The target is 6-O-methylguanine-DNA methyltransferase from Debaryomycetaceae, possibly a single domain of it.

Target sequence: MRLTDESKAFHFGVYSIVFQIPYGKVTSYGHIAYLLNKPQNSRQVGSSLKHCSFIISQLNENLDPSNSDWLNVNELPWWRVVSSSGKISPREANGQYIQRDKLLQENVAVSEGHMVDMDEYGWFPEDINY

Starting nanobody, numbered sequentially along the chain: QVQLVETGGGLVQAGGSLRLSCAASGRNSSRYPMAWFRQAPGTEREFVALILRFSFSLYADSVKGRFVISRDNDKNMAYLQMNSLKSEDTAIYYCGASKRFTPDLSGMLDVVAYWGQGTQVTVSS

Backbone model:
Amino acid sequence: MRLTDESKAFHFGVYSIVFQIPYGKVTSYGHIAYLLNKPQNSRQVGSSLKHCSFIISQLNENLDPSNSDWLNVNELPWWRVVSSSGKISPREANGQYIQRDKLLQENVAVSEGHMVDMDEYGWFPEDINY
Amino acid sequence: QVQLVETGGGLVQAGGSLRLSCAASGRNSSRYPMAWFRQAPGTEREFVALILRFSFSLYADSVKGRFVISRDNDKNMAYLQMNSLKSEDTAIYYCGASKRFTPDLSGMLDVVAYWGQGTQVTVSS
Repeated sequence: MRLTDESKAFHFGVYSIVFQIPYGKVTSYGHIAYLLNKPQNSRQVGSSLKHCSFIISQLNENLDPSNSDWLNVNELPWWRVVSSSGKISPREANGQYIQRDKLLQENVAVSEGHMVDMDEYGWFPEDINY
Repeated sequence: QVQLVETGGGLVQAGGSLRLSCAASGRNSSRYPMAWFRQAPGTEREFVALILRFSFSLYADSVKGRFVISRDNDKNMAYLQMNSLKSEDTAIYYCGASKRFTPDLSGMLDVVAYWGQGTQVTVSS
């Protein structure tokens, strides 16, 4: 898969925002898209996170890990991103439970229906520094 | 709140090089994405290059491979190194700083919060 400059910009923006979601908080795919001035692209945010290992390897190409733009995929807090309603995305059978467990470790309550209370745990800034 | 001042414009022969500088001052100026735009007479201001907080950078197709954007956050400076200049590069060049980033590069014009006064670049044949 070859990334165009605009595709690279989109993905880098997604991961930069996700790295800034505070511990114990969540945000939505739609809010990430909003922060990137691409409010119609919440599905593409989801796809970016689904494929993050491959995409980050491409973004890191020719970068030394000491470079401030280098992204550590192992530290990317992907579990802090949920739907606008608070629903954890359906994944392969293990993935939905992995996300729930990571959120519970951060003291983010997840219901038996895989829902997070967005009024209590939501993080929805108007601006982000890149 | 952020002030931007461009320098380095001037007259240069086609095929030559020029380096523009943009001095930023004000609170949080080193945290903002920085961009260069240009405007020729009778045209709209067009995107040239963008650099995020550190070194991640993007270019308009018309300058890719010839121009290099960089920044020095310790000095609050952004730079545009312009090589292999063409007469079509003649324009007023503006430095911009934005509180937001959009991957739609043409849309960066709409999200720039602070502008410099511009510096003239003239490329003679």

All structures and binding outcomes here come from computation, not from measurement.

The first mutant carries F56N, in CDR2. The binder's F56 lies against target K8, A9 and F12, and its backbone hydrogen-bonds to target D69. The result is a large predicted loss, and the starting design remains the running best. The mutant has no reliable docked structure, but a small polar amide is probably a poor substitute for a ring covering a largely nonpolar helix face.

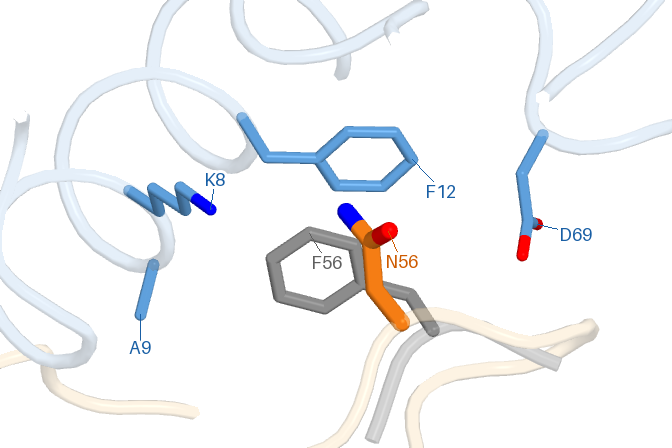
F56N beside target K8, A9, F12 and D69, with the old side chain in gray, the new one in orange and target residues in blue. The close-ups each come from a single predicted structure, whose polar contacts are dashed; the discussion ignores those that don't recur across predictions.

R53K, F56M, R100T and D104N come together in the next mutant. In CDR2, R53 rests on target Y130 and pairs with its backbone, while F56 covers the helix. In CDR3, R100 touches target Y34, hydrogen-bonds to the E126 backbone and forms a salt bridge with D127, and D104 sits near the like-charged target E6. This mutant is predicted to bind worse and is dropped. Its placement is uncertain, and no single replacement can be blamed, although losing the ring at 56 or the charge at 100 could contribute.

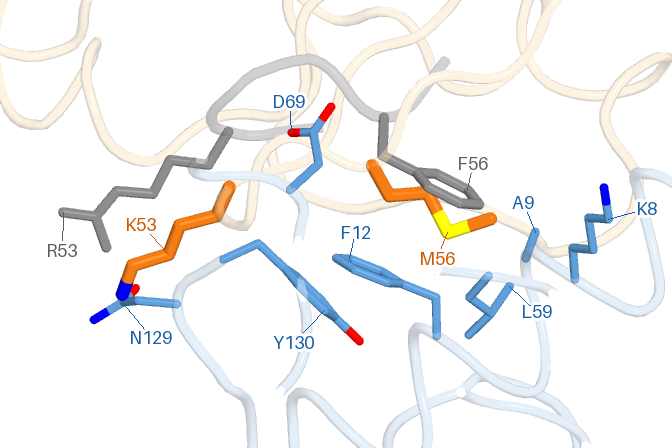
F56M and R53K, with target K8, A9, F12, L59, D69, N129 and Y130.

P103E replaces a CDR3 proline nestled among target A9, F10, L36 and K38. By the model, it is less likely to bind than the running best. No dependable pose emerges. Glutamate could in principle pair with K38, but putting a charge into this mostly hydrophobic spot plausibly costs more.

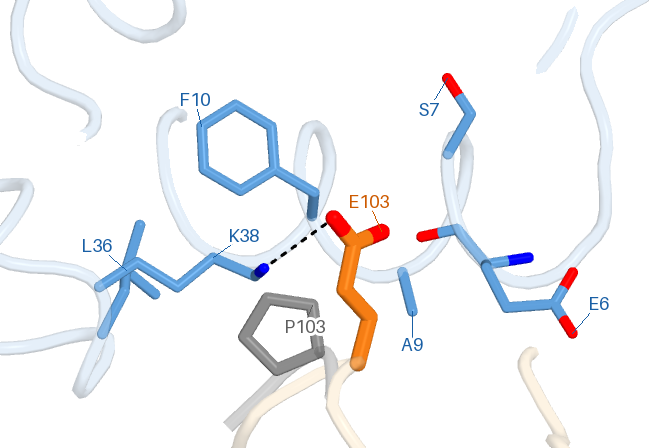
P103E among target E6, S7, A9, F10, L36 and K38.

P103K puts the opposite charge at the same site. It comes out far behind in the prediction, again without a trustworthy pose, and the proline stays. Since both charges lose, the site probably prefers a compact nonpolar side chain, with nearby target K38 perhaps making lysine especially unwelcome.

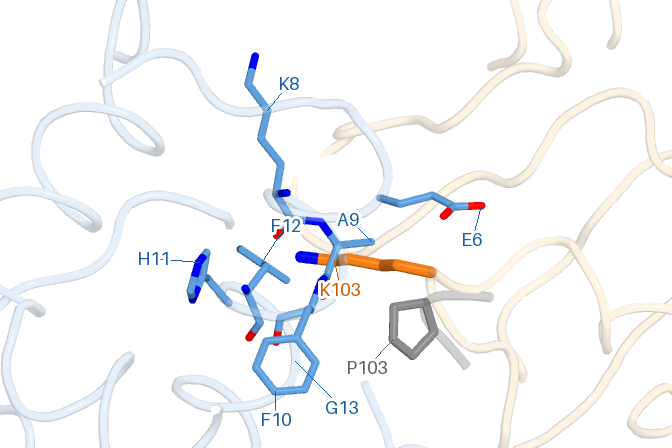
P103K laid onto the earlier design's pose, with target E6, K8, A9, F10, H11, F12 and G13.

Back in CDR2, L58N changes a leucine that leans on target D5 and A9. The replacement is predicted to be very damaging and is discarded. The model cannot place this mutant with confidence. Asparagine is close to leucine in size, so the likely problem is the loss of nonpolar surface against the helix.

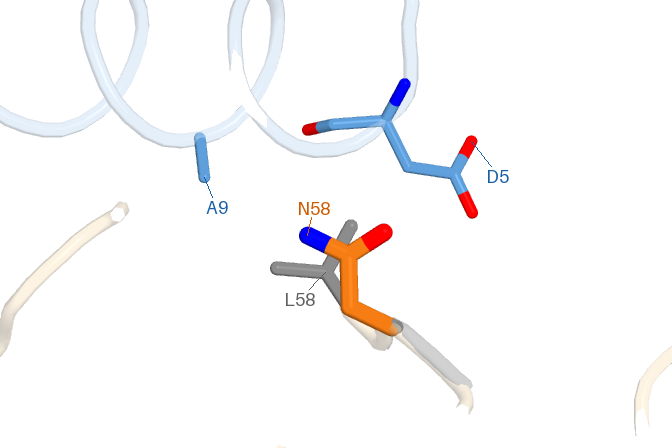
L58N laid onto the earlier design's pose, beside target D5 and A9.

The next mutant combines S55R, T102N, D104Y and L105T. The binder's S55 hydrogen-bonds to target D69, T102 hydrogen-bonds to the target L36 backbone, and D104 and L105 both lie by target E6. It is predicted to bind much worse, leaving the running best unchanged. With no settled pose the cause stays open, though the set removes two small hydroxyl side chains that were engaged with the target.

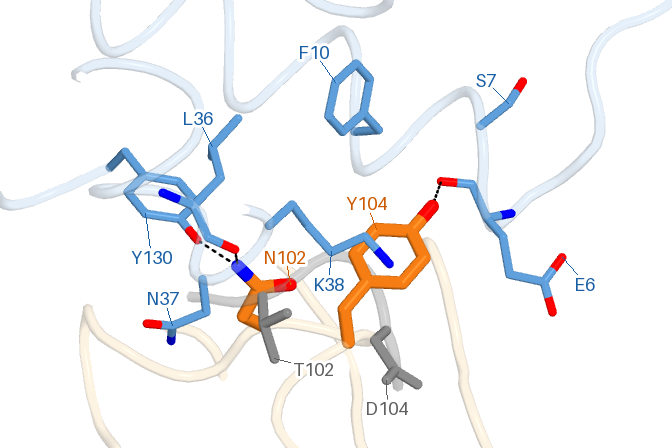
D104Y and T102N, with target E6, S7, F10, L36, N37, K38 and Y130.

R53G removes the CDR2 side chain that rests on target Y130, at the position whose backbone also pairs with that residue. This is a predicted gain, and the mutant becomes the running best. G53 only grazes target F12 and D69, but its neighbors adjust: L52 reaches target A9, F54 trades its contact with S68 for a backbone hydrogen bond to D69, and R31 in CDR1 takes over the packing on Y130. The binder's F101 loses touch with A9. Glycine's small size and backbone freedom probably let CDR2 settle better against the target.

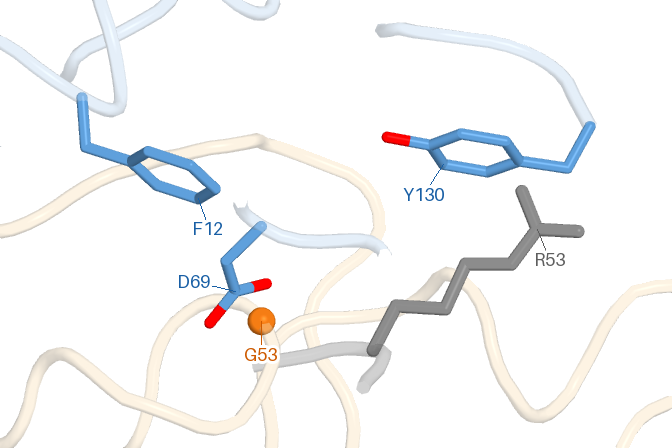
R53G near target F12, D69 and Y130.

S98P alters a CDR3 serine with no lasting target contact. It comes out behind in the prediction and is not kept. Proline makes no steady contact either, and the binder's F54 stops packing on target D69. The effect looks indirect, perhaps because proline restricts the backbone at the base of the loop.

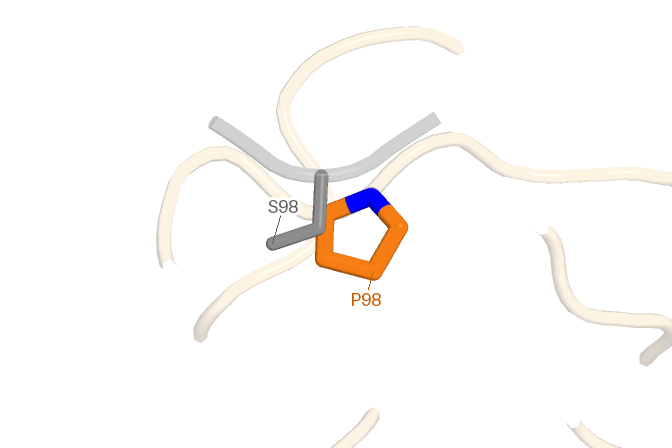
S98P, with no target residue close enough to be drawn.

S29A, S57A, K99R and P103V are tested as a set. The binder's S29 makes no steady contact, and S57 just brushes target D5. K99 lies on target D127 and pairs with the I128 backbone, while P103 sits among A9, F10, L36 and K38. By the model, this mutant is more likely to bind, and all four replacements enter the running best.

The alanines change no contacts of their own. R99 keeps the backbone pairing and adds a salt bridge to target D127, and V103 touches target E6, A9, F10 and K38. Elsewhere, P33 gains target I128, F56 gains A9 and F101 gains I17, while R31 leaves Y130 and D104 eases off K38. Valine fits the idea of a compact nonpolar residue at 103, but the credit cannot be divided among the replacements.

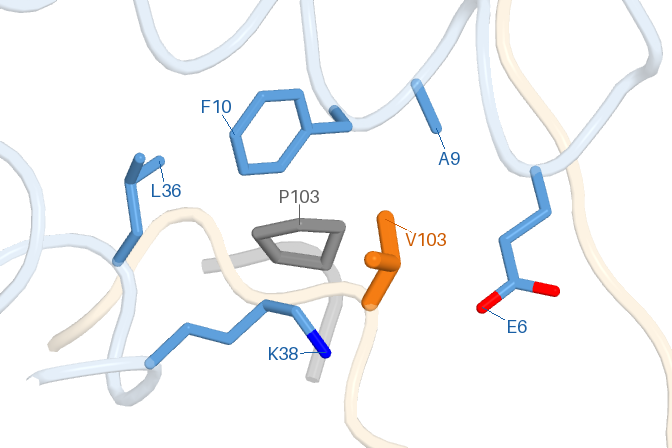
P103V among target E6, A9, F10, L36 and K38.

Next come L52I, G53R, F54T and T102S. The binder's L52 packs against target A9 and F12, G53 hardly touches the target, F54 lies on D69 and bonds to it through the backbone, and T102 holds the L36 backbone and touches N37. The combination is a large predicted loss and is set aside. I52 keeps only F12, R53 presses on F12 and D69, T54 adds a hydrogen bond to D69, and S102 bonds to N37 instead of L36. Despite some new contacts elsewhere, F56 loses target K8 and A9, and P33 loses I128. The returning arginine is a suspect, given the earlier gain from removing it, but it is not isolated here.

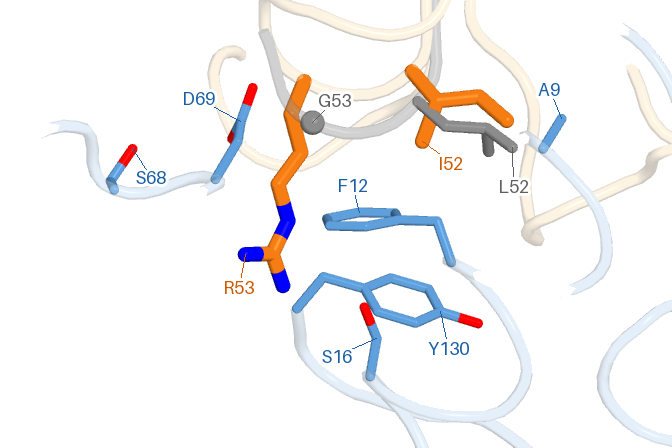
G53R and L52I, with target A9, F12, S16, S68, D69 and Y130.

S98P is tried again on the current running best, where the serine just reaches target I128. It is again predicted to bind worse, so serine stays. P98 has no steady contact, and although the binder's F101 picks up target Y130, R99 loses its backbone pairing with I128, P33 leaves I128 and F56 leaves A9. This supports the inference that proline distorts the start of CDR3.

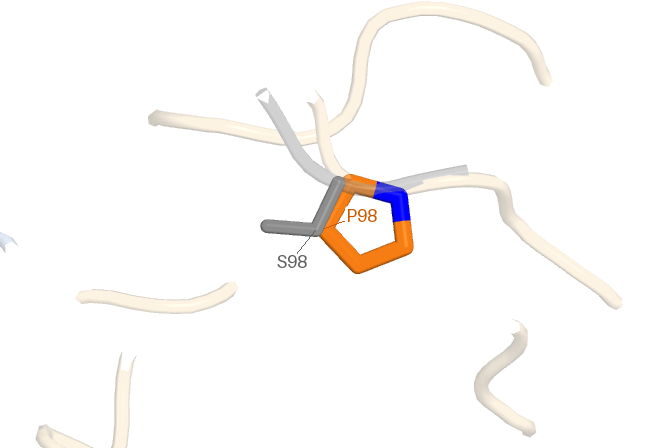
S98P in the later design, with no target residue near enough to show.

In CDR1, R31Y replaces an arginine that hydrogen-bonds to target N129. The mutant falls far behind in the prediction and is dropped. Y31 packs on target Y130 instead, as does the binder's F101, and F56 loses target A9. Aromatic contact with the target's last residue seems a poor exchange for the polar link to N129.

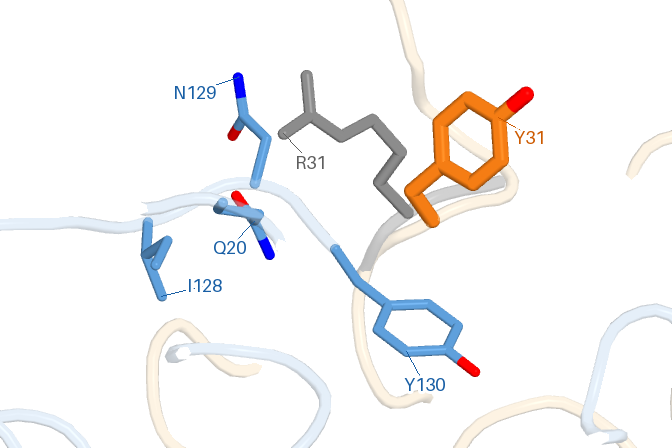
R31Y near target Q20, I128, N129 and Y130.

R100F changes a well-connected CDR3 residue. In the running best, R100 lies along target Y34, L35 and N37, hydrogen-bonds to the Y34 side chain and the Y34 and E126 backbones, and forms a salt bridge with D127. The replacement is predicted to be damaging, and arginine is retained. F100 still packs on Y34, L35 and N37 and touches D127, but makes none of the polar bonds, while the binder's V103 loses target E6. Filling the space is apparently not enough without arginine's charge and hydrogen-bond donors.

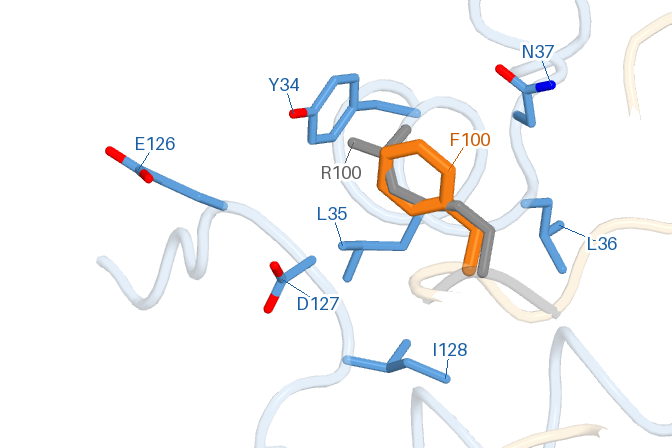
R100F among target Y34, L35, L36, N37, E126, D127 and I128.

G53R, R99K, R100K and T102V make up the next mutant. G53 is barely in contact, R99 engages target D127 and the I128 backbone, R100 bridges Y34, E126 and D127, and T102 bonds to the L36 backbone. By the model, it is much less likely to bind, and none of the replacements is kept. R53 gains a salt bridge to target D69 and a hydrogen bond to the S68 backbone, but CDR3 loses much of its hold: K99 only skims D127, K100 touches just N37, and V102, lacking a hydroxyl, has no steady contact. Keeping the positive charges does not preserve this network, though the individual effects cannot be separated.

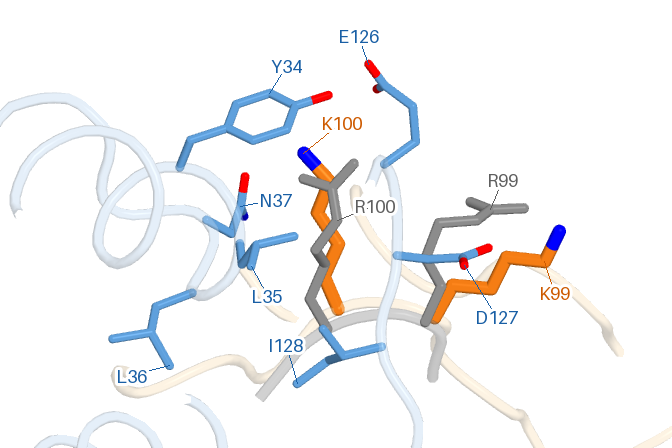
R100K and R99K, with target Y34, L35, L36, N37, E126, D127 and I128.

D104E lengthens a CDR3 side chain that lightly touches target N37 and K38. The outcome is a predicted loss, so aspartate stays. E104 does form a salt bridge with K38, but the binder's F56 loses target A9 and V103 loses E6. The new ion pair may be worth less than the helix packing it disturbs.

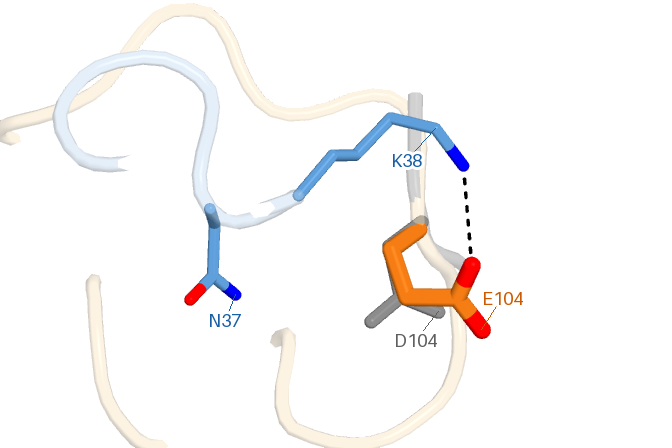
D104E beside target N37 and K38.

F54T now appears alone, replacing the CDR2 ring that lies on target D69 at a position whose backbone also bonds to it. It is predicted to be advantageous and joins the running best. T54 keeps the backbone bond and adds another hydrogen bond to D69, with no contact changes elsewhere. A small hydroxyl side chain probably suits this acidic loop better than a ring does. The earlier losing set containing F54T therefore seems to have concealed a useful replacement.

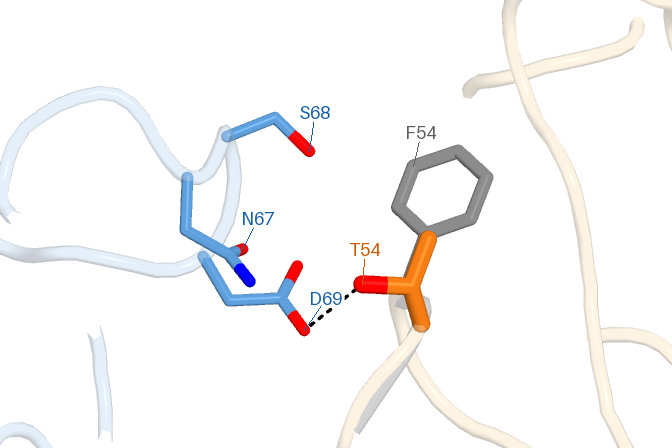
F54T beside target N67, S68 and D69.

N28T changes a CDR1 asparagine that packs on target N129. The mutant is predicted to bind worse and is not carried forward. T28 touches target Y130 instead, the binder's Y32 also moves from N129 to Y130, and R31 gains packing and a backbone hydrogen bond there. As with R31Y, a shift from N129 toward Y130 accompanies a loss, although the contacts alone do not explain why.

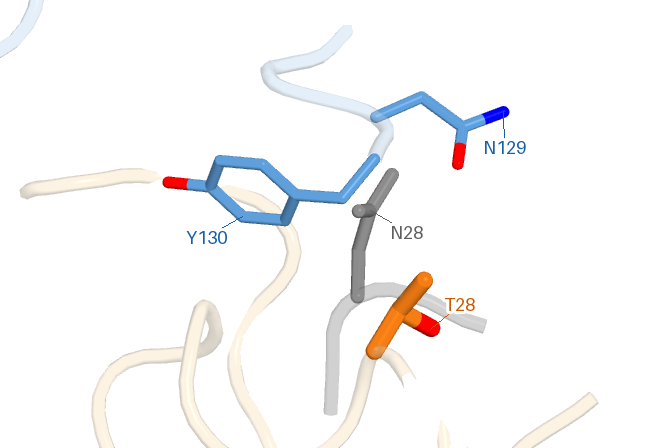
N28T near target N129 and Y130.

The best design overall carries S29A, R53G, F54T, S57A, K99R and P103V. It is predicted to bind far better than the start, and its interface is modelled with confidence.

Final sequence: QVQLVETGGGLVQAGGSLRLSCAASGRNASRYPMAWFRQAPGTEREFVALILGTSFALYADSVKGRFVISRDNDKNMAYLQMNSLKSEDTAIYYCGASRRFTVDLSGMLDVVAYWGQGTQVTVSS

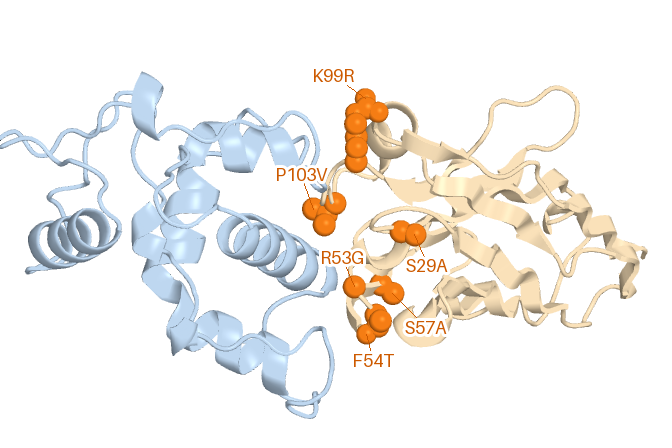
The whole final complex, with the target in pale blue, the binder in pale orange and side chains that differ from the start as orange spheres.

The predictions favor nonpolar cover for the target helix running from D5 to I17. In the final design, L52, F56, L58, F101 and V103 provide it. Asparagine at 56 or 58 and either charge at 103 are disfavored, while 103 accepts a compact residue such as proline or valine. At the target's D69 loop, the predictions favor glycine at binder position 53 and a small hydroxyl side chain at 54, next to the hydrogen-bonding S55.

Along target Y34 to N37 and E126 to N129, the favored contacts are largely polar. R100 supplies hydrogen bonds that phenylalanine cannot, T102 holds the L36 backbone, R99 pairs with the I128 backbone, and N28, R31 and Y32 gather around N129, with R31 also reaching Q20. The predictions argue against proline at 98, against trading N129 contacts for Y130, and against adding a salt bridge at the expense of packing on the helix.